Side chains at the interface between a minibinder and an HTH HARE-type domain

The target is an HTH HARE-type domain-containing protein from Pseudomonadota, or possibly one domain of it. Its binding site combines a helical face with neighbouring loops.

Target sequence: MLVKGQYMTWNRQKSDLEAMMVKVLKKKKKALSLGEVVSAIQKMEPAAFSGKTPTNSLYSIVYRREKRRVENGKQPLFSIEKERNAALYSLNPKCKEIP

Starting minibinder, 94 residues: MRERIHRFIRRFFRRYFRPGGLSVEQLVALFKKDMEPDYRAALAQGYDPLEAYESYDFAADTAEAVLKRNEPKLPNMTAEQLAEIVVNVYDEVQ

Backbone model:
Amino acid sequence: MLVKGQYMTWNRQKSDLEAMMVKVLKKKKKALSLGEVVSAIQKMEPAAFSGKTPTNSLYSIVYRREKRRVENGKQPLFSIEKERNAALYSLNPKCKEIP
Amino acid sequence: MRERIHRFIRRFFRRYFRPGGLSVEQLVALFKKDMEPDYRAALAQGYDPLEAYESYDFAADTAEAVLKRNEPKLPNMTAEQLAEIVVNVYDEVQ
Repeated sequence: MLVKGQYMTWNRQKSDLEAMMVKVLKKKKKALSLGEVVSAIQKMEPAAFSGKTPTNSLYSIVYRREKRRVENGKQPLFSIEKERNAALYSLNPKCKEIP
Repeated sequence: MRERIHRFIRRFFRRYFRPGGLSVEQLVALFKKDMEPDYRAALAQGYDPLEAYESYDFAADTAEAVLKRNEPKLPNMTAEQLAEIVVNVYDEVQ
């Protein structure tokens, strides 16, 4: 009955925020904070976020999907660097599944 | 099901989130434990088992992510503020 280890939301992600984050990071070619990623996504798609907490929403999507990737033996899509007081995100060069 | 999840999230943080209280790790573990009887009650009320399972699993993942994202700020947040962030993320991401 249940699809094990593949808990995608049964409701489609309206704007596919993770895919937009990948596009941003490919274009910028440097590590960005999530706030910078949110700003870049909003410039590409002003209606991408429907709620009051866009950075928390982006973090939660990425956190959940990365956790499930690692649980399934896959490489994470993103690398995270801690610089001073910010987590900076870039694309993981080891991930072959980056669209 | 959405309204049931919202009520659970709000009740959970109202009950367990206190200044100087449980750590993020303890809150996440307690969320998962405390959601079990609520999930079983949903099944008893006739909710679809797959929908209920995925909704509670997603709620737990959402609460965990929000707690971890906001960990340095938690001492300055109320239970209501935190619960509403979790509810907003649950609705937007689902």

On the target, a loop containing Gly51, Lys52 and Thr53 leads into a helix that presents polar Asn56 and Ser57, aromatic Tyr59 and Tyr63, and basic Arg64, Lys67 and Arg68. The binder meets this surface mainly with helices 3 and 4. Each mutant is made from, and compared with, the best design so far, called the parent. All structures and binding effects here are computed, and would need experiments to confirm them.

We begin with I85L in binder helix 4, where isoleucine rests against the target's Thr53 and Asn56. Carrying this swap, the binder is predicted to bind better, and it becomes the parent. Leucine keeps both partners, while elsewhere binder Asp57 gains a salt bridge to target Arg64, binder Lys68 gains a hydrogen bond to target Tyr63, and some helix 4 contacts lapse. Leucine's shape and greater preference for helices may seat the binder more comfortably.

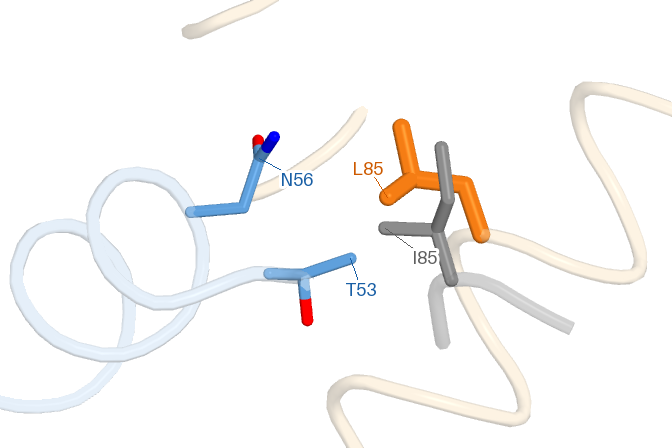
I85L beside target Thr53 and Asn56, with the old side chain gray, the new one orange and target residues blue. Dashes in these pictures mark polar contacts in a single prediction; some don't hold up in repeat predictions, and the text doesn't count them.

F58L replaces a helix 3 phenylalanine that lies against target Arg64. The modelled interaction benefits, and the swap is kept. Leucine touches the same arginine, so a smaller, helix-friendly hydrophobic group may fit there better than a rigid ring.

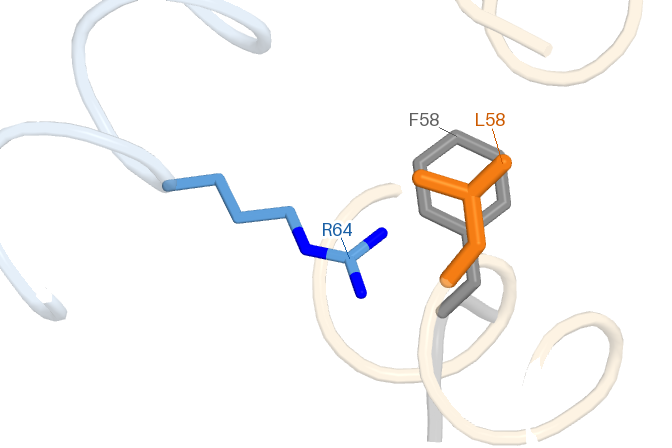
F58L beside target Arg64.

The next mutant combines E51R and L85E. Binder Glu51, in helix 3, has no lasting target contact, whereas Leu85 meets target Thr53 and Asn56. With these swaps, the binder is expected to rank far below the parent. Arg51 finds no partner, and Glu85 trades the packing for a hydrogen bond to target Asn56, which loses its bond to binder Asn70. Partly burying a charge is the likely cost, although the swaps are not separated.

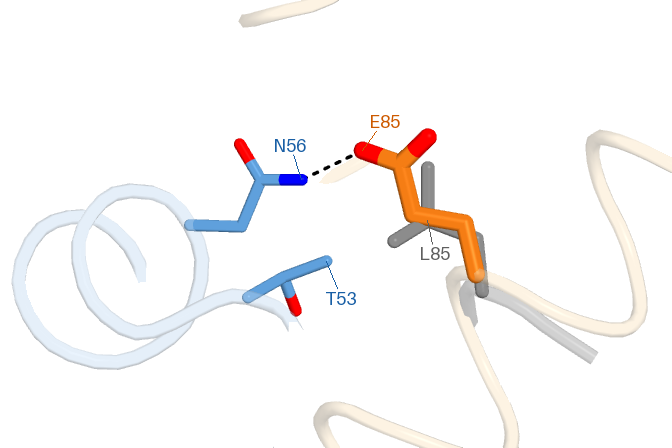
L85E beside target Thr53 and Asn56.

E51D shortens that same noncontacting glutamate. With it introduced, the predicted affinity holds about steady, and the parent stays. Aspartate also makes no sustained contact, which probably explains the indifference.

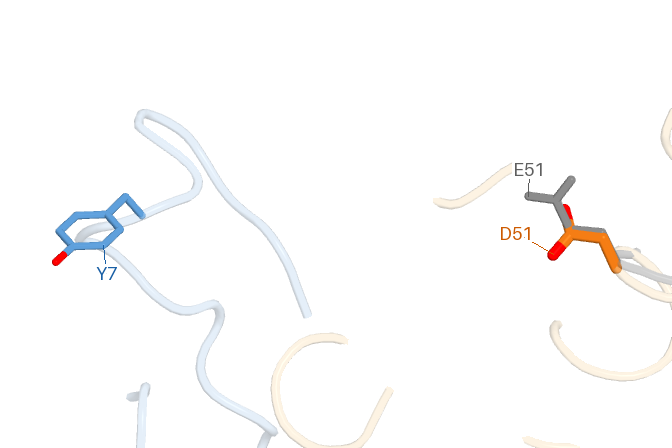
E51D, shown with target Tyr7.

R2M changes a helix 1 arginine that has no stable partner on the target. Carrying R2M, the binder is computed to bind much like the parent, and the swap is set aside. Methionine does not engage the target either, so it presumably has little influence.

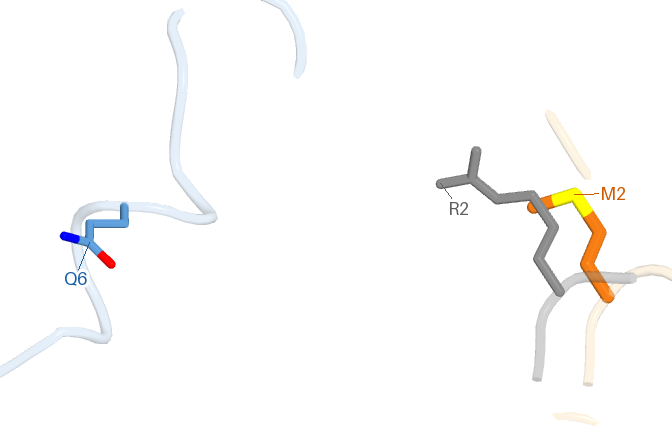
R2M, shown with target Gln6.

L58P puts proline in place of the helix 3 leucine that touches target Arg64. The predicted interaction suffers, so Leu58 stays. Proline still touches the arginine, and the contacts do not explain the loss. Backbone strain may, since proline lacks the amide hydrogen used in helical hydrogen bonds.

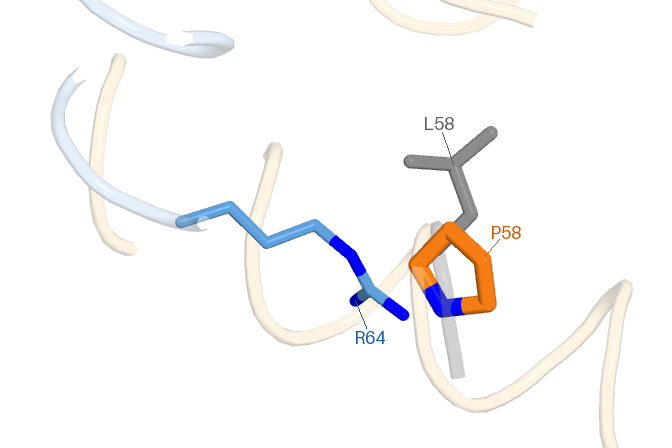
L58P beside target Arg64.

N88A trims a helix 4 asparagine that only grazes target Thr53. With N88A, the binder is expected to rank alongside the parent, which is retained. Alanine grazes the same residue, suggesting that the amide contributes little.

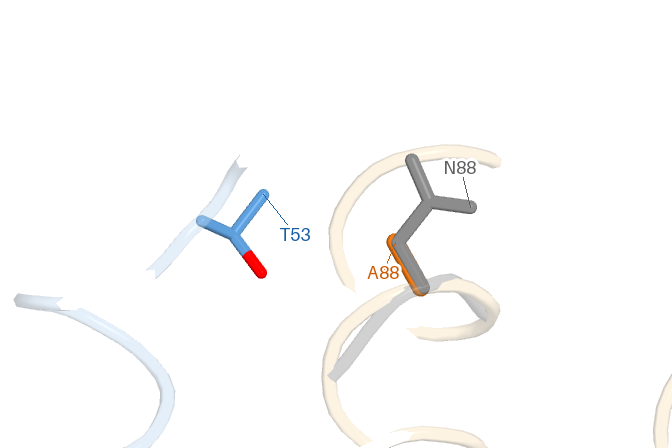
N88A beside target Thr53.

V93A shrinks a valine at the end of helix 4 that nestles against target Ser57 and Ile61. The computed affinity falls, and valine is kept. Alanine only brushes target Lys14 and Ile61, so it is probably too small to fill this spot.

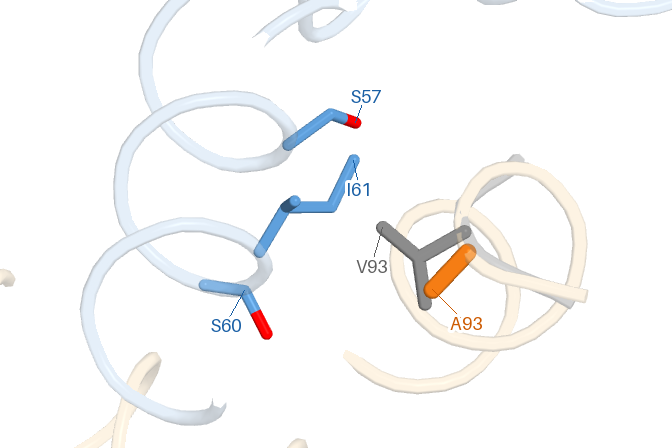
V93A beside target Ser57, Ser60 and Ile61.

E51M and E64Y come together in helix 3. Binder Glu51 is off the interface, while Glu64 lies against target Tyr63, hydrogen bonds to it and forms a salt bridge with target Lys67. Carrying both swaps, the binder is predicted to bind worse, and neither is kept. Met51 makes no steady contact. Tyr64 still meets Tyr63 but loses both polar links, and binder Lys68 also lets go of Tyr63. These losses plausibly outweigh the contacts gained elsewhere, though E64Y is not tested alone.

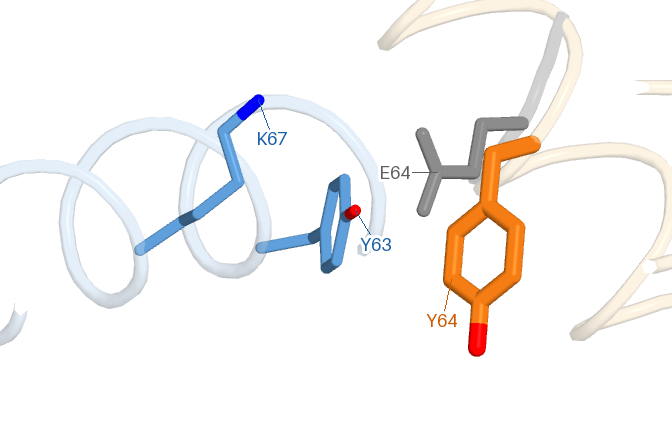
E64Y beside target Tyr63 and Lys67.

L85P returns to the helix 4 leucine that covers target Thr53 and Asn56. The modelled interaction suffers badly, and the parent stands. Proline scarcely reaches Asn56, and binder Lys68 and Asn70 lose their hydrogen bonds to the target. Lost packing and a distorted helix probably both contribute.

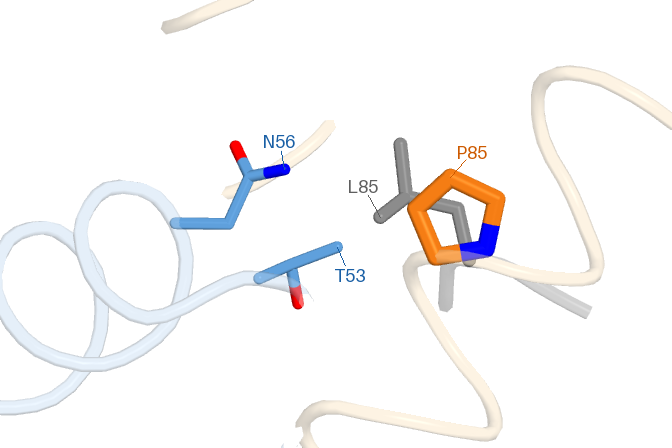
L85P beside target Thr53 and Asn56.

N88S and V89S alter neighbours in helix 4, where the asparagine skims target Thr53 and the valine leans on target Asn56. With this pair, the binder is expected to rank far below the parent, so both are dropped. Ser88 hydrogen bonds to Thr53, but Ser89 makes only glancing contacts. Binder Leu85 also loses target Asn56, and binder Val93 loses target Ser57. Since alanine is tolerated at 88, removal of the nonpolar valine is the likelier cause.

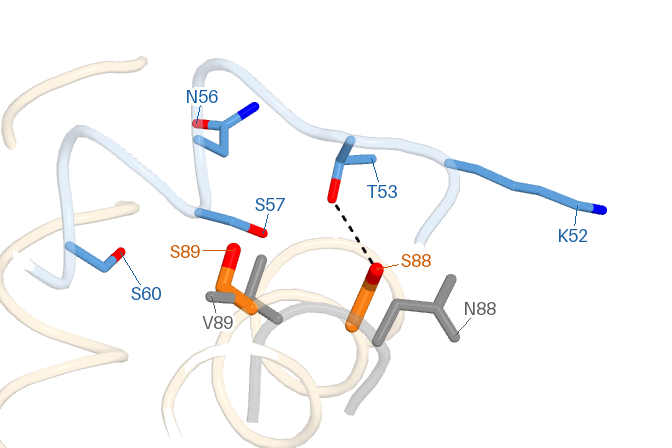
N88S and V89S beside target Lys52, Thr53, Asn56, Ser57 and Ser60.

D61P is paired with V93A. Binder Asp61, in helix 3, presses against target Arg64 and forms salt bridges with it and Lys67, while Val93 meets target Ser57 and Ile61. The predicted affinity falls sharply, and the parent stays. Pro61 touches Arg64 without either bridge, binder Asp57 loses its own bridge to Arg64, and Ala93 hardly reaches the target. The drop exceeds that of V93A alone, suggesting that proline adds a cost through lost charge pairing, helix disruption or both.

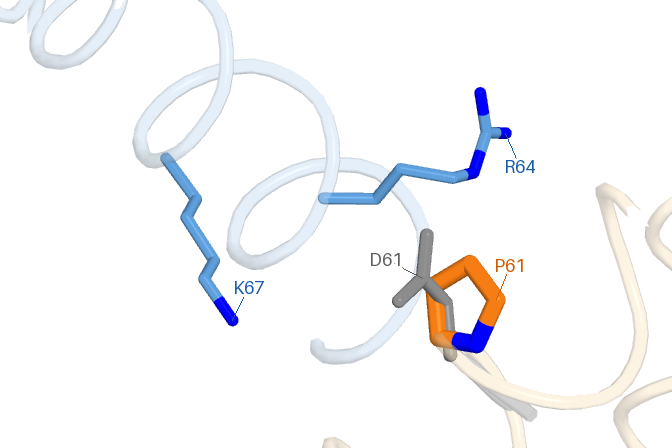
D61P beside target Arg64 and Lys67.

D57Q neutralizes a helix 3 aspartate that pairs with target Arg64 and Arg68. Carrying it, the binder is computed to bind worse, so Asp57 remains. Glutamine holds no steady contact, and the bridge from binder Asp61 to target Lys67 also disappears. This basic patch appears to need a negative charge, which an amide cannot supply.

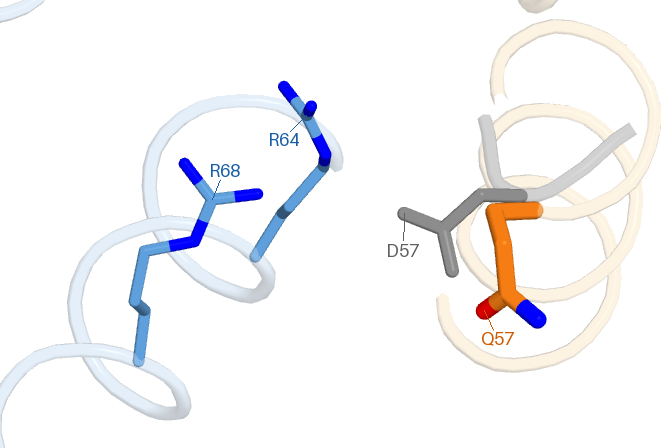
D57Q beside target Arg64 and Arg68.

P49R and N88D change a helix 3 proline with no regular target contact and the helix 4 asparagine that grazes target Thr53. The modelled interaction benefits, and this mutant becomes the parent. Arg49 has no steady partner, but Asp88 settles against target Gly51 and Lys52 and hydrogen bonds to the Lys52 backbone. Binder Glu92 adds contacts with target Lys14 and Ser50, although binder Leu85 loses target Asn56. A firmer hold on the loop is the likely reason, but removing a helical proline may also help.

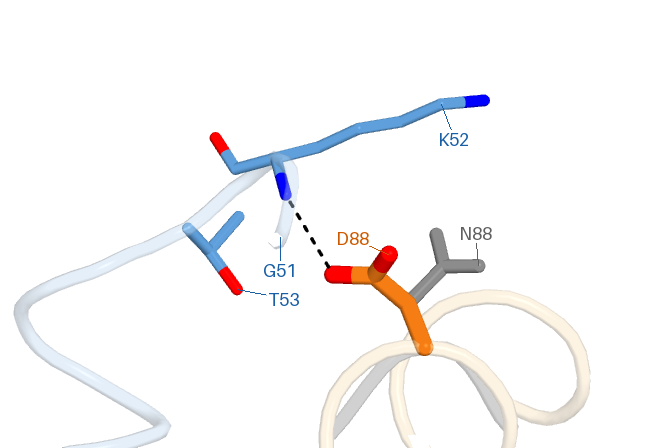
N88D beside target Gly51, Lys52 and Thr53.

R69L and D91R replace a helix 3 arginine lying on target Asn56 and Tyr59 and a helix 4 aspartate that just reaches target Lys14. With both, the binder is expected to rank alongside the parent, and neither is carried forward. Leu69 keeps both partners and adds target Thr55, binder Leu85 regains Asn56, and Arg91 has no lasting contact. The swaps may each be neutral, or they may cancel.

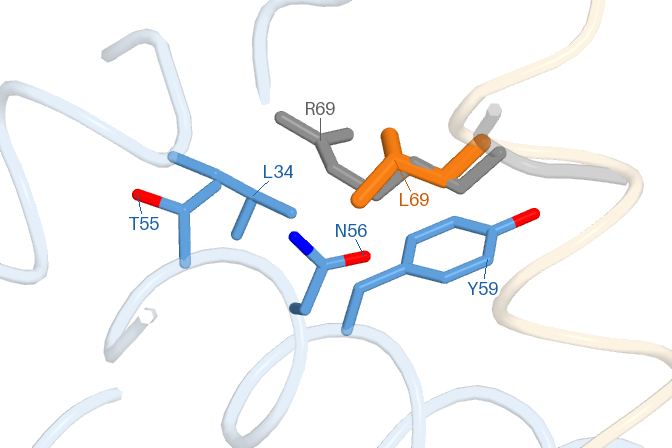
R69L beside target Leu34, Thr55, Asn56 and Tyr59.

R69F alone replaces the same arginine over target Asn56 and Tyr59. The predicted affinity is about unchanged, and Arg69 stays. Phenylalanine keeps those contacts and extends to target Leu34 and Thr55. The wider contact brings no clear gain, perhaps because arginine's long nonpolar stem already supplies the useful packing.

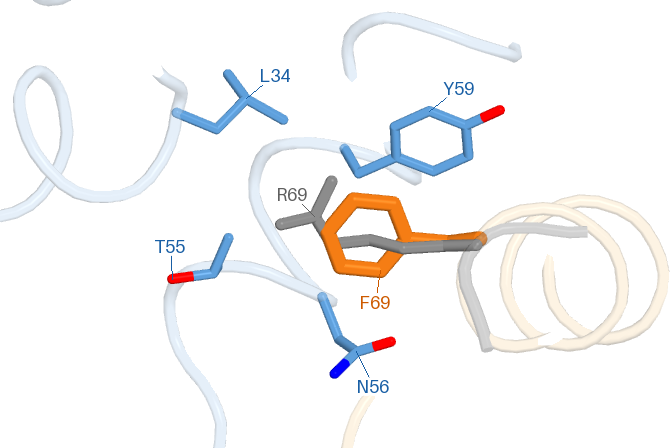
R69F beside target Leu34, Thr55, Asn56 and Tyr59.

D88E lengthens the aspartate that sits against target Gly51 and Lys52 and bonds to the Lys52 backbone. Carrying D88E, the binder is predicted to bind worse, and aspartate is retained. Glutamate keeps these contacts, but binder Arg69 loses its packing against target Asn56, as does binder Glu92 against target Ser50. As the charge is unchanged, the extra length may be nudging the binder out of register.

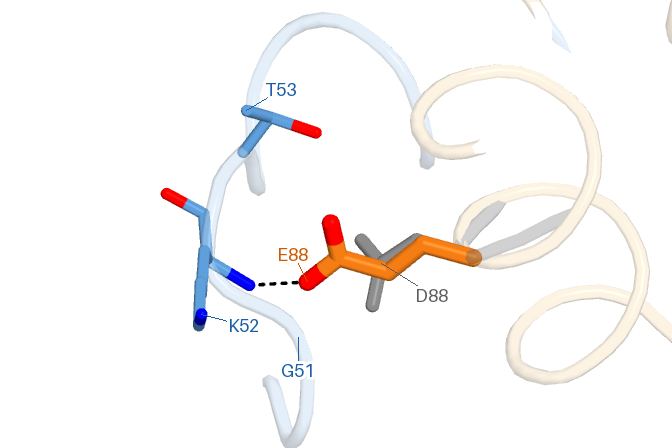
D88E beside target Gly51, Lys52 and Thr53.

The best design overall carries P49R, F58L, I85L and N88D. It is predicted to bind far better than the start, and its interface is modelled with confidence.

Final sequence: MRERIHRFIRRFFRRYFRPGGLSVEQLVALFKKDMEPDYRAALAQGYDRLEAYESYDLAADTAEAVLKRNEPKLPNMTAEQLAELVVDVYDEVQ

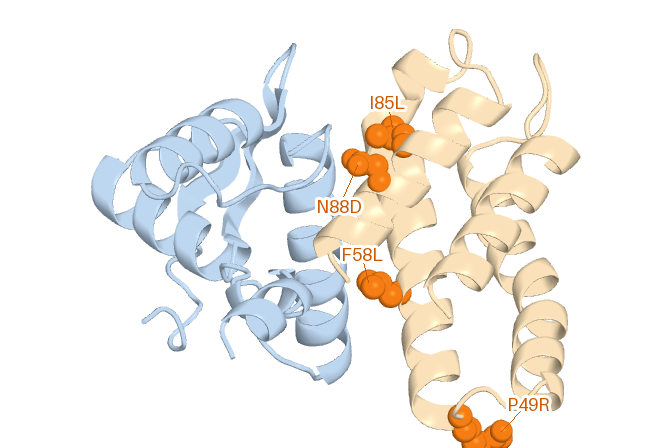
The final complex, with the target pale blue, the binder pale orange and side chains that differ from the start as orange spheres.

Against this target, the predictions favor an acidic face on binder helix 3, with Asp57, Asp61 and Glu64 opposite the target's Arg64, Lys67 and Arg68. They favor medium-sized nonpolar side chains for packing: binder Leu58 on target Arg64, Leu85 on Thr53, Val89 on Asn56, and Val93 on Ser57 and Ile61. Along the target's loop, aspartate is preferred to glutamate at binder position 88, and binder Glu92 makes further hydrogen bonds to the loop's backbone. Support for positions 61, 64 and 89 comes from paired swaps, and position 92 is not varied.

Binder position 69 accepts other large side chains, and positions 2 and 51 appear to offer little. The predictions argue against proline in the contacting stretches of helix, against removing the acids that face the basic patch, and against small, polar or charged replacements for the nonpolar contacts of helix 4.